The target is the NIF system FeS cluster assembly NifU N-terminal domain-containing protein from Legionellaceae.

Target sequence: MIYNNTVCDYFFSPRHVGIIELNHDLVVVFKNKQKGQGTIEFYMQCGQDRLIQKVCFKTNGNPYLIAGLEWLCRQLKGRALDKVPKIDYQLLIKELDIPVTQYPLALRVVHVFKESLILMNNRLPDEGRHS

Starting binder sequence: NKLKEEAKEIIKEIEELLEKISKYLDDDDYEVPYDFKKDIQKLKDEVANNPDYSEEDLEDVKLFVEILKKYLETVKDFAQ

The two are predicted to dock like this:
Amino acid sequence: MIYNNTVCDYFFSPRHVGIIELNHDLVVVFKNKQKGQGTIEFYMQCGQDRLIQKVCFKTNGNPYLIAGLEWLCRQLKGRALDKVPKIDYQLLIKELDIPVTQYPLALRVVHVFKESLILMNNRLPDEGRHS
Amino acid sequence: NKLKEEAKEIIKEIEELLEKISKYLDDDDYEVPYDFKKDIQKLKDEVANNPDYSEEDLEDVKLFVEILKKYLETVKDFAQ
């Protein structure tokens, strides 16, 4: 089997393919292009309450990348920025049964996660300040 | 044998789908079609070299058609 059933389930039935218009302060986009590996556009919209209201992506990367980004969106949807699960390389590989040859794509998904959080946290009030 | 003949016909469809997909990818994305070409070659090698070619092997070929059809929709949408 070229692709495992878990990857296929995410690939064939993605729920988070799309864009969010950048017409308000609490929408961020992370765009990532790696030579030969396709382009990622990852969108996140939060409210002032720091809840993730929408996440979505567009990519022309391979089915593993598509499945990984869909998985990522499902982990983030509806979460507070302070309550998102810790997403690391090993969790993604385990959850999607990613083959060794595709580990670089798993790292790429983790990178999208981390950069998107940084971008959104820069737009929102500092939660750690109490006087 | 009968399974191998069916697989060969489906592999021709796979090659046509890859040609369509490649038209929606630019030069910076060339490795994506190359990964699919490697998968196609594995499918061809199994047809040519496996004397015990099975229903499961044919299902892998059929699944790959569906993957490429879905991926073609994806790259068309991305190009817009």
């Amino acid at each position: 089997m070229i692709y495992n059933n878990t990857v296929c389930d995410y690939f064939f039935s993605p729920r988070h393919v799309g864009i969010i218009e950048l017409n308000h302060d609490l929408v961020v986009v992370f765009k990532n292009k790696q030579k030969g590996q396709g382009t990622i556009e990852f969108y996140m919209q939060c409210g002032q309450d720091r809840l993730i209201q929408k996440v979505c992506f567009k990519t022309n990367g391979n089915p593993y990348l598509i499945a990984g980004l869909e998985w990522l969106c499902r982990q983030l949807k509806g979460r507070a920025l302070d309550k998102v699960p810790k997403i690391d390389y090993q969790l993604l590989i385990k959850e999607l049964d990613i083959p060794v040859t595709q580990y670089p794509l798993a790292l790429r998904v983790v990178h999208v996660f981390k950069e998107s959080l940084i971008l959104m946290n820069n737009r929102l009030p500092d939660e750690g300040r109490h006087s | 044998n009968k399974l191998k003949e069916e697989a060969k016909e489906i592999i021709k469809e796979i090659e046509e789908l890859l040609e369509k997909i490649s038209k929606y990818l630019d030069d910076d994305d060339y490795e994506v079609p190359y990964d699919f070409k490697k998968d196609i070659q594995k499918l061809k090698d199994e047809v040519a070299n496996n004397p015990d070619y099975s229903e499961e092997d044919l299902e892998d070929v059929k699944l790959f058609v569906e993957i490429l059809k879905k991926y073609l929709e994806t790259v068309k949408d991305f190009a817009q």

All structures and binding changes described here are computational predictions, not experimental observations.

## Design 1: D29A and I67V

Binder D29, in a loop, hydrogen-bonds to target N60 and the backbone of target G38. Binder I67, in helix 3, rests against target Y3, F11 and F12. With D29A and I67V, the design is expected to be a stronger binder than the starting sequence, and it becomes the reference for comparison.

V67 keeps the same aromatic partners. A29 makes only glancing contact, but binder D28 gains backbone hydrogen bonds to target Q37 and G38. A small residue may let the loop settle against this strand, though either mutation could supply the gain.

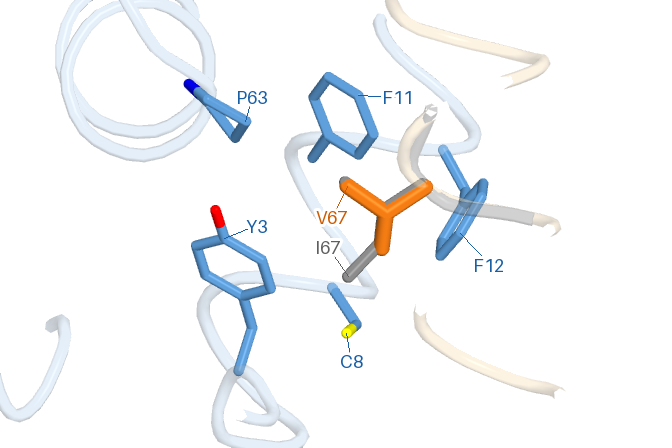
I67V beside target Y3, F11 and F12, with the old side chain gray, the new one orange and target residues blue. Dashes in these pictures mark polar contacts in a single prediction; some don't hold up in repeat predictions, and the text doesn't count them.

## Design 2: E31A and Y71F

E31A alters a helix 2 residue whose backbone hydrogen-bonds to target G36. Y71F alters a helix 3 residue that lies against target F11, G61, N62 and I66 and hydrogen-bonds to the backbone of target N60 and G61. Predicted affinity is lower than for the reference.

A31 retains its backbone bond and F71 retains the ring contacts, but the bonds from the tyrosine hydroxyl disappear. Leaving those target backbone groups without a partner is the likely cost, although E31A may contribute.

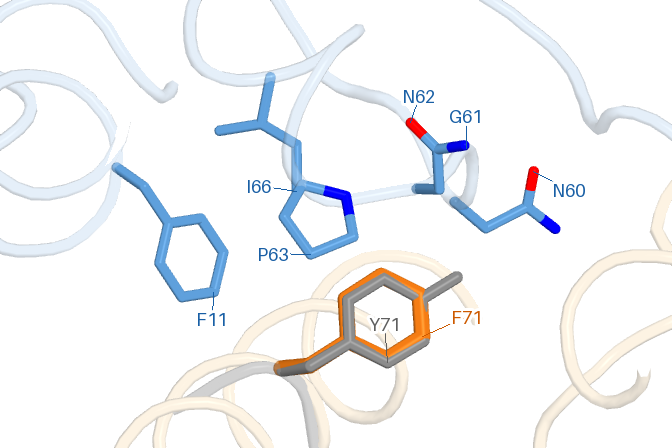
Y71F with target F11, N60, G61 and I66.

## Design 3: A29S and V75T

Binder A29 skims target G36 to G38 and N60, while binder V75, in helix 3, leans on target N60. A29S and V75T each introduce a hydroxyl. The calculation strongly disfavors the pair.

S29 sits much as alanine does, whereas T75 has no lasting contact with the target. Threonine resembles valine in shape, so added polarity may be the problem, but these modest contact changes do not fully explain so large a drop.

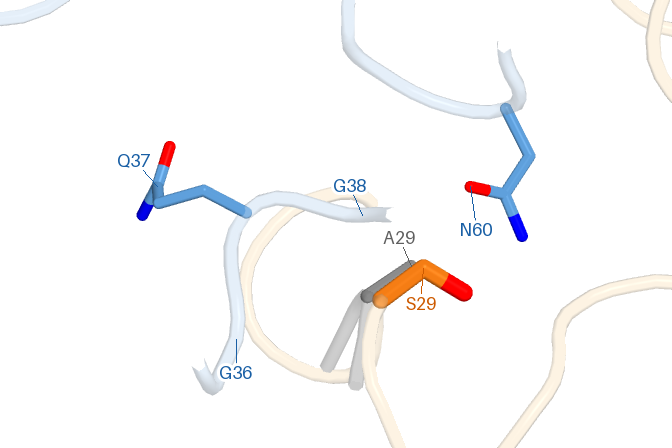
A29S near target G36, Q37, G38 and N60.

## Design 4: D60V and Y71L

D60V changes a helix 3 residue with no stable target contact in the reference. Y71L replaces the tyrosine that reaches from target F11 to the backbone of target N60 and G61. This design is expected to be a much weaker binder.

No reliable bound arrangement emerges, so its contacts cannot be interpreted. Leucine offers neither the flat ring nor the hydroxyl, which makes Y71L the natural suspect without clearing D60V.

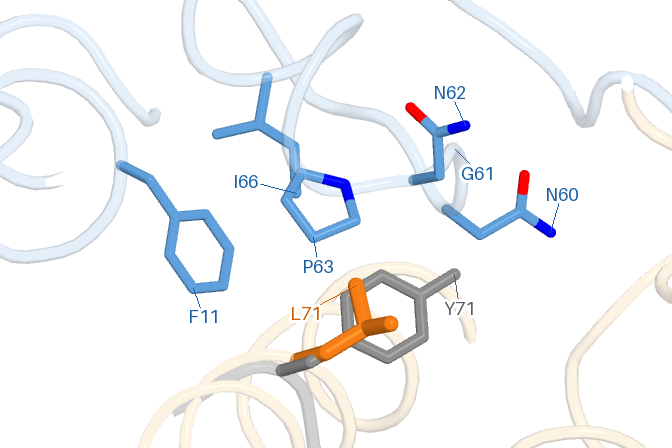
Y71L with target F11, N60, G61 and I66.

## Design 5: D60H and K70G

D60H again changes the unengaged aspartate, and K70G removes a helix 3 side chain that lies across target F11 and F12. Together they are predicted to weaken binding.

H60 reaches target M1, but G70 only brushes target F11, and binder Y71 loses contact with that ring. Lysine's long hydrocarbon stem can cover aromatic surface. Glycine probably leaves that surface exposed and may also loosen the helix.

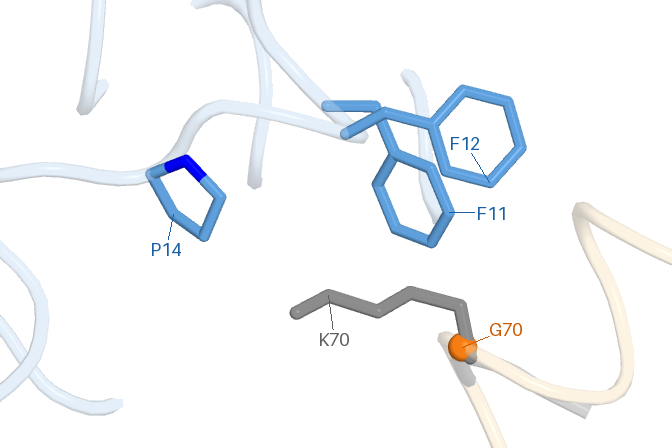
K70G beside target F11, F12 and P14.

## Design 6: K42A and F64Y

K42A shortens a helix 2 residue that has no steady role at the interface. F64Y adds a hydroxyl to a helix 3 ring that touches target Y3. Predicted affinity is much lower.

A42 stays clear of the target, and Y64 meets both target I2 and Y3, while binder D77 loses a backbone hydrogen bond to target K58. The contacts explain little here. The hydroxyl may be costly to bury, or K42 may matter to the binder's fold.

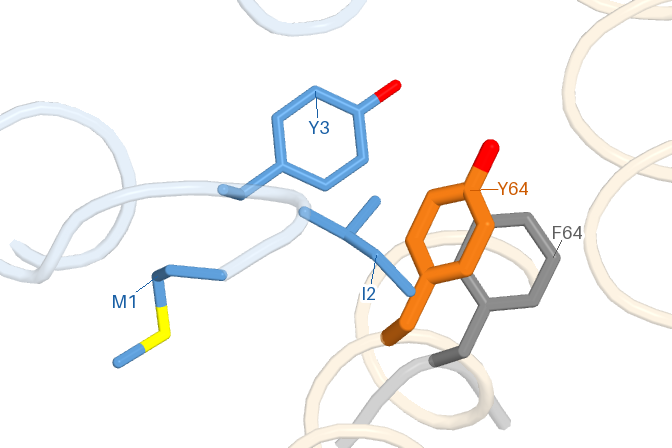
F64Y near target M1, I2 and Y3.

## Design 7: E31A and F78I

E31A returns at the backbone contact with target G36, now paired with F78I. Binder F78, near the end of helix 3, covers target T39, K58, T59 and N60. The calculation disfavors this design.

A31 again keeps its backbone bond. I78 no longer reaches target T39, and binder D77 loses its backbone bond to target K58. A branched side chain probably covers this strand surface less well than a broad ring, though E31A remains a possible cause.

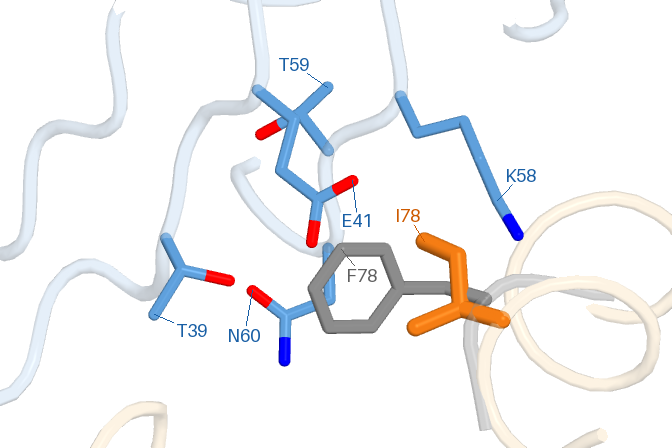
F78I against target T39, K58, T59 and N60.

## Design 8: A29F and L63F

A29F enlarges the loop residue that grazes target G36 to G38 and N60. L63F enlarges a helix 3 residue nestled against target C8 and F12. The result is expected to be a weaker binder.

F63 keeps leucine's partners, and F29 makes fuller contact than alanine. However, binder D28 loses its backbone hydrogen bonds to target G36, Q37 and G38. The ring at binder position 29 seems to wedge the loop away from the strand.

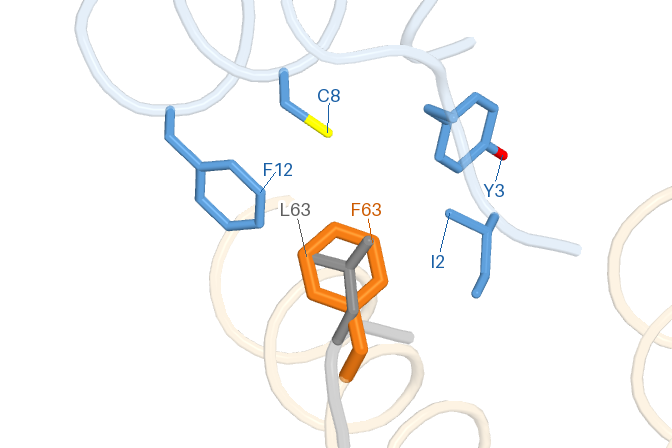
L63F with target Y3, C8 and F12.

## Design 9: Y30E and D60L

Binder Y30, in helix 2, lies over target K35 and G36, while binder D60 lacks a regular partner. Y30E and D60L are predicted to weaken binding.

E30 scarcely reaches target G36 and forms no salt bridge with target K35. L60 only brushes target I2, and binder F64 loses target Y3. The tyrosine ring likely covers this loop better than a carboxylate can, though the disturbance near binder F64 could also matter.

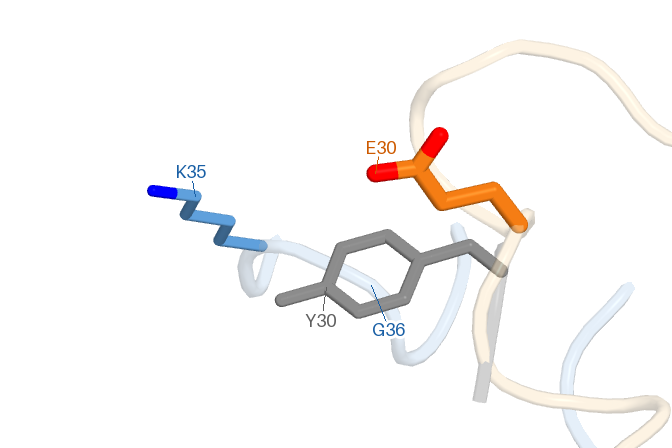
Y30E beside target K35 and G36.

## Design 10: D39E and T74Q

D39E lengthens a helix 2 residue in faint contact with target Y3. T74Q lengthens a helix 3 residue that just reaches target T59 and I66. Predicted affinity is lower.

E39 now rests on target I2 and Q74 on target I66, so lost contacts are no explanation. Both bring polar groups toward hydrophobic side chains, perhaps shedding water without gaining a hydrogen bond in return.

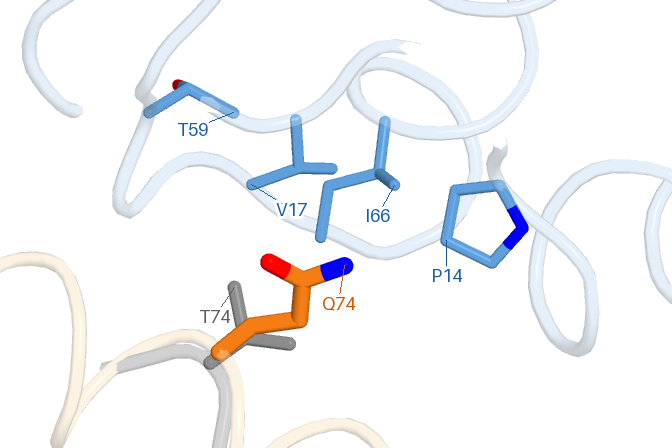
T74Q near target T59 and I66.

## Design 11: D60Q and E66R

D60Q replaces the unpartnered aspartate with a longer, neutral amide. E66R reverses the charge of a helix 3 residue lying against target F12. The calculation favors this design, and both mutations enter the reference.

Q60 touches target M1 and hydrogen-bonds to the backbone of target I2, plausibly because it has the reach and the donor group that aspartate lacks. R66 stays on target F12, where a positive group could interact well with the aromatic face. Their contributions cannot be separated.

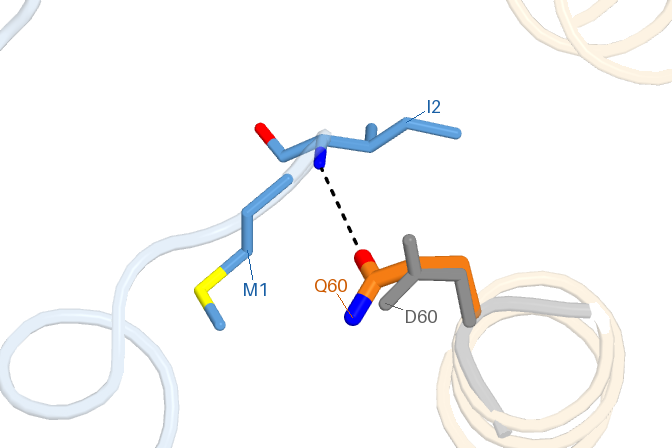
D60Q with target M1 and I2.

## Design 12: F36L and D77V

In the new reference, binder F36 in helix 2 sits against target P63, and binder D77 in helix 3 forms a salt bridge with target K58. F36L and D77V are predicted to weaken binding greatly.

L36 leaves the proline and only grazes target Y3. V77 finds target V17 but cannot pair with the lysine. Aromatic rings stack well on proline, so the design probably sacrifices a useful nonpolar contact along with the charge pair.

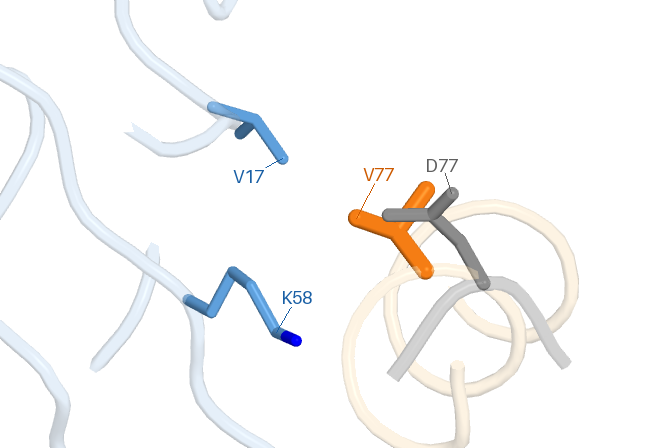
D77V near target V17 and K58.

## Design 13: V32I and F64K

V32I enlarges a helix 2 residue touching target N62. F64K puts a charge in place of the ring that meets target I2 and Y3. The design is expected to be a far weaker binder.

I32 shifts to target G61, K64 hardly reaches target I2, and binder L63 loses target C8 and F12. Lysine likely suits this hydrophobic patch poorly and unsettles its neighbor, although V32I may share responsibility.

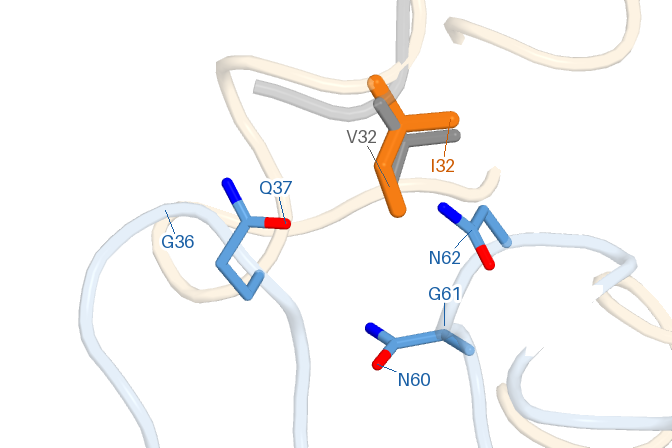
V32I with target G61 and N62.

## Design 14: D39G and F64S

Binder D39 touches target I2, and binder F64 touches target I2 and Y3. D39G and F64S shrink both side chains. Predicted affinity is lower than for the reference.

Neither position keeps target I2. Target M1 instead meets binder F36, S64 and L68, with a hydrogen bond from S64 to its backbone, and leaves binder Q60. The target's N-terminus appears to move into the vacated space, which may only partly compensate for the missing ring.

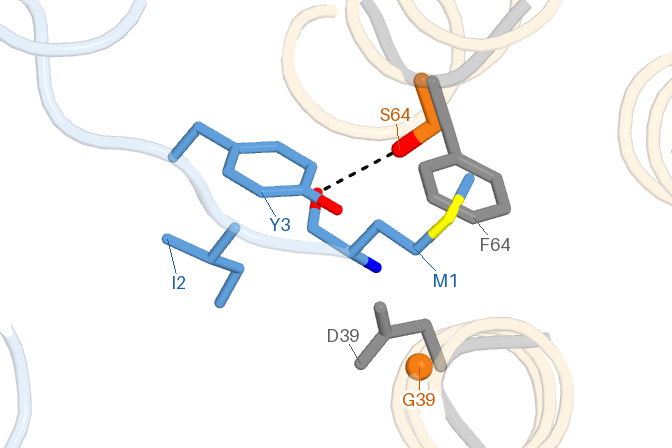
F64S and D39G near target M1, I2 and Y3.

## Design 15: Y30Q and F78L

Y30Q replaces the ring over target K35 and G36, and F78L replaces the ring spanning target T39 and K58 to N60. This combination is disfavored by the calculation.

Q30 retains just a trace of contact with target G36. L78 misses target T39, and binder D77 loses its salt bridge. These losses echo those with Y30E and F78I, suggesting that both sites suit broad aromatic side chains.

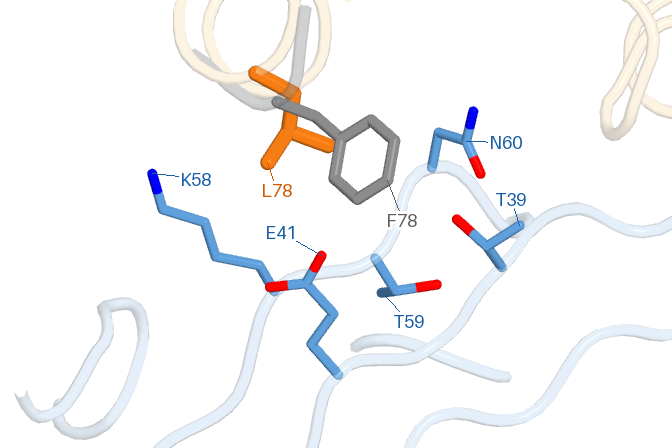
F78L against target T39, K58, T59 and N60.

## Design 16: A29L and L63F

A29L adds bulk where binder A29 skims target G36 to G38 and N60. L63F again replaces the leucine against target C8 and F12. A large drop in affinity is predicted.

F63 adds target Y3 to its partners, and L29 presses against target Q37, G38 and N60. Binder D28 loses its backbone bonds to target Q37 and G38, and binder D26 its bond to target N60. Crowding in the loop is again plausible, but both bulky replacements come with L63F, so its share is unknown.

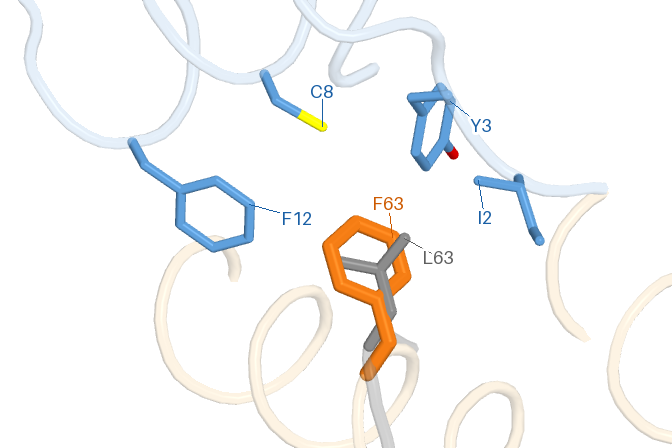
L63F beside target Y3, C8 and F12.

## Design 17: I14S and D35E

I14S lies in helix 1 and D35E in helix 2, and neither original residue has a steady target contact. The pair is predicted to strengthen binding, and the design becomes the reference.

E35 hydrogen-bonds to target N62, presumably because the extra methylene brings the carboxylate within reach. S14 remains away from the target, although an indirect effect through the fold is possible.

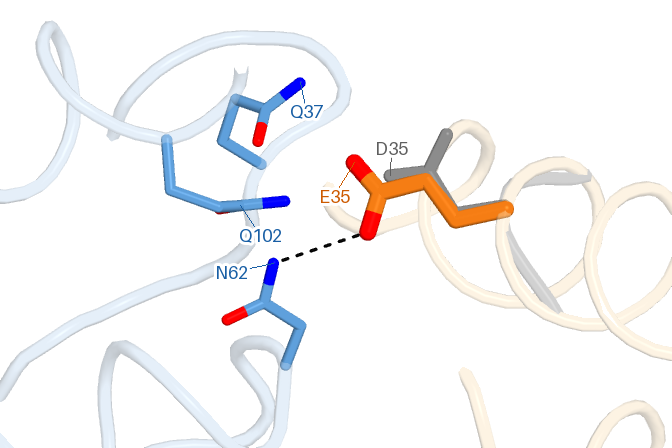
D35E with target Q37, N62 and Q102.

## What the predictions favor

Design 17 is the best overall and is expected to be a much stronger binder than the starting sequence. It carries I14S, D29A, D35E, D60Q, E66R and I67V.

Final binder sequence: NKLKEEAKEIIKESEELLEKISKYLDDDAYEVPYEFKKDIQKLKDEVANNPDYSEEDLEQVKLFVRVLKKYLETVKDFAQ

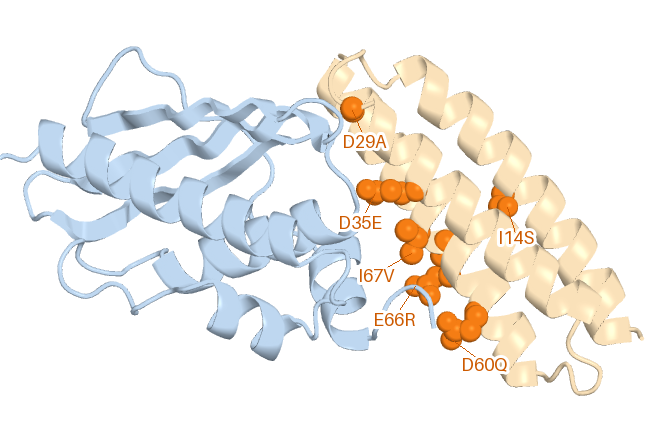
The final complex, with the target pale blue, the binder pale orange and side chains that differ from the start as orange spheres.

Because mutations come in pairs, preferences at single positions are inferences. The predictions favor nonpolar cover for target I2, Y3, C8, F11 and F12, supplied by binder L63, F64, V67 and the stems of R66 and K70. They also favor aromatic rings at binder Y30, F36, Y71 and F78, facing target K35, P63, G61 and T39 respectively, and a nonpolar V75 against target N60.

The favored polar groups have definite partners. The binder's Y71 hydroxyl meets the backbone of target N60 and G61, binder D77 pairs with target K58, and binder E35 reaches target N62. Binder Q60 lies by the target's N-terminus. Alanine at binder position 29 appears to leave room for D28 to bond to the backbone of target G36 to G38.

The calculations argue against crowding that loop, replacing the interface rings, stripping the side chain from binder position 70, or bringing unpartnered polar groups against the target's hydrophobic surface.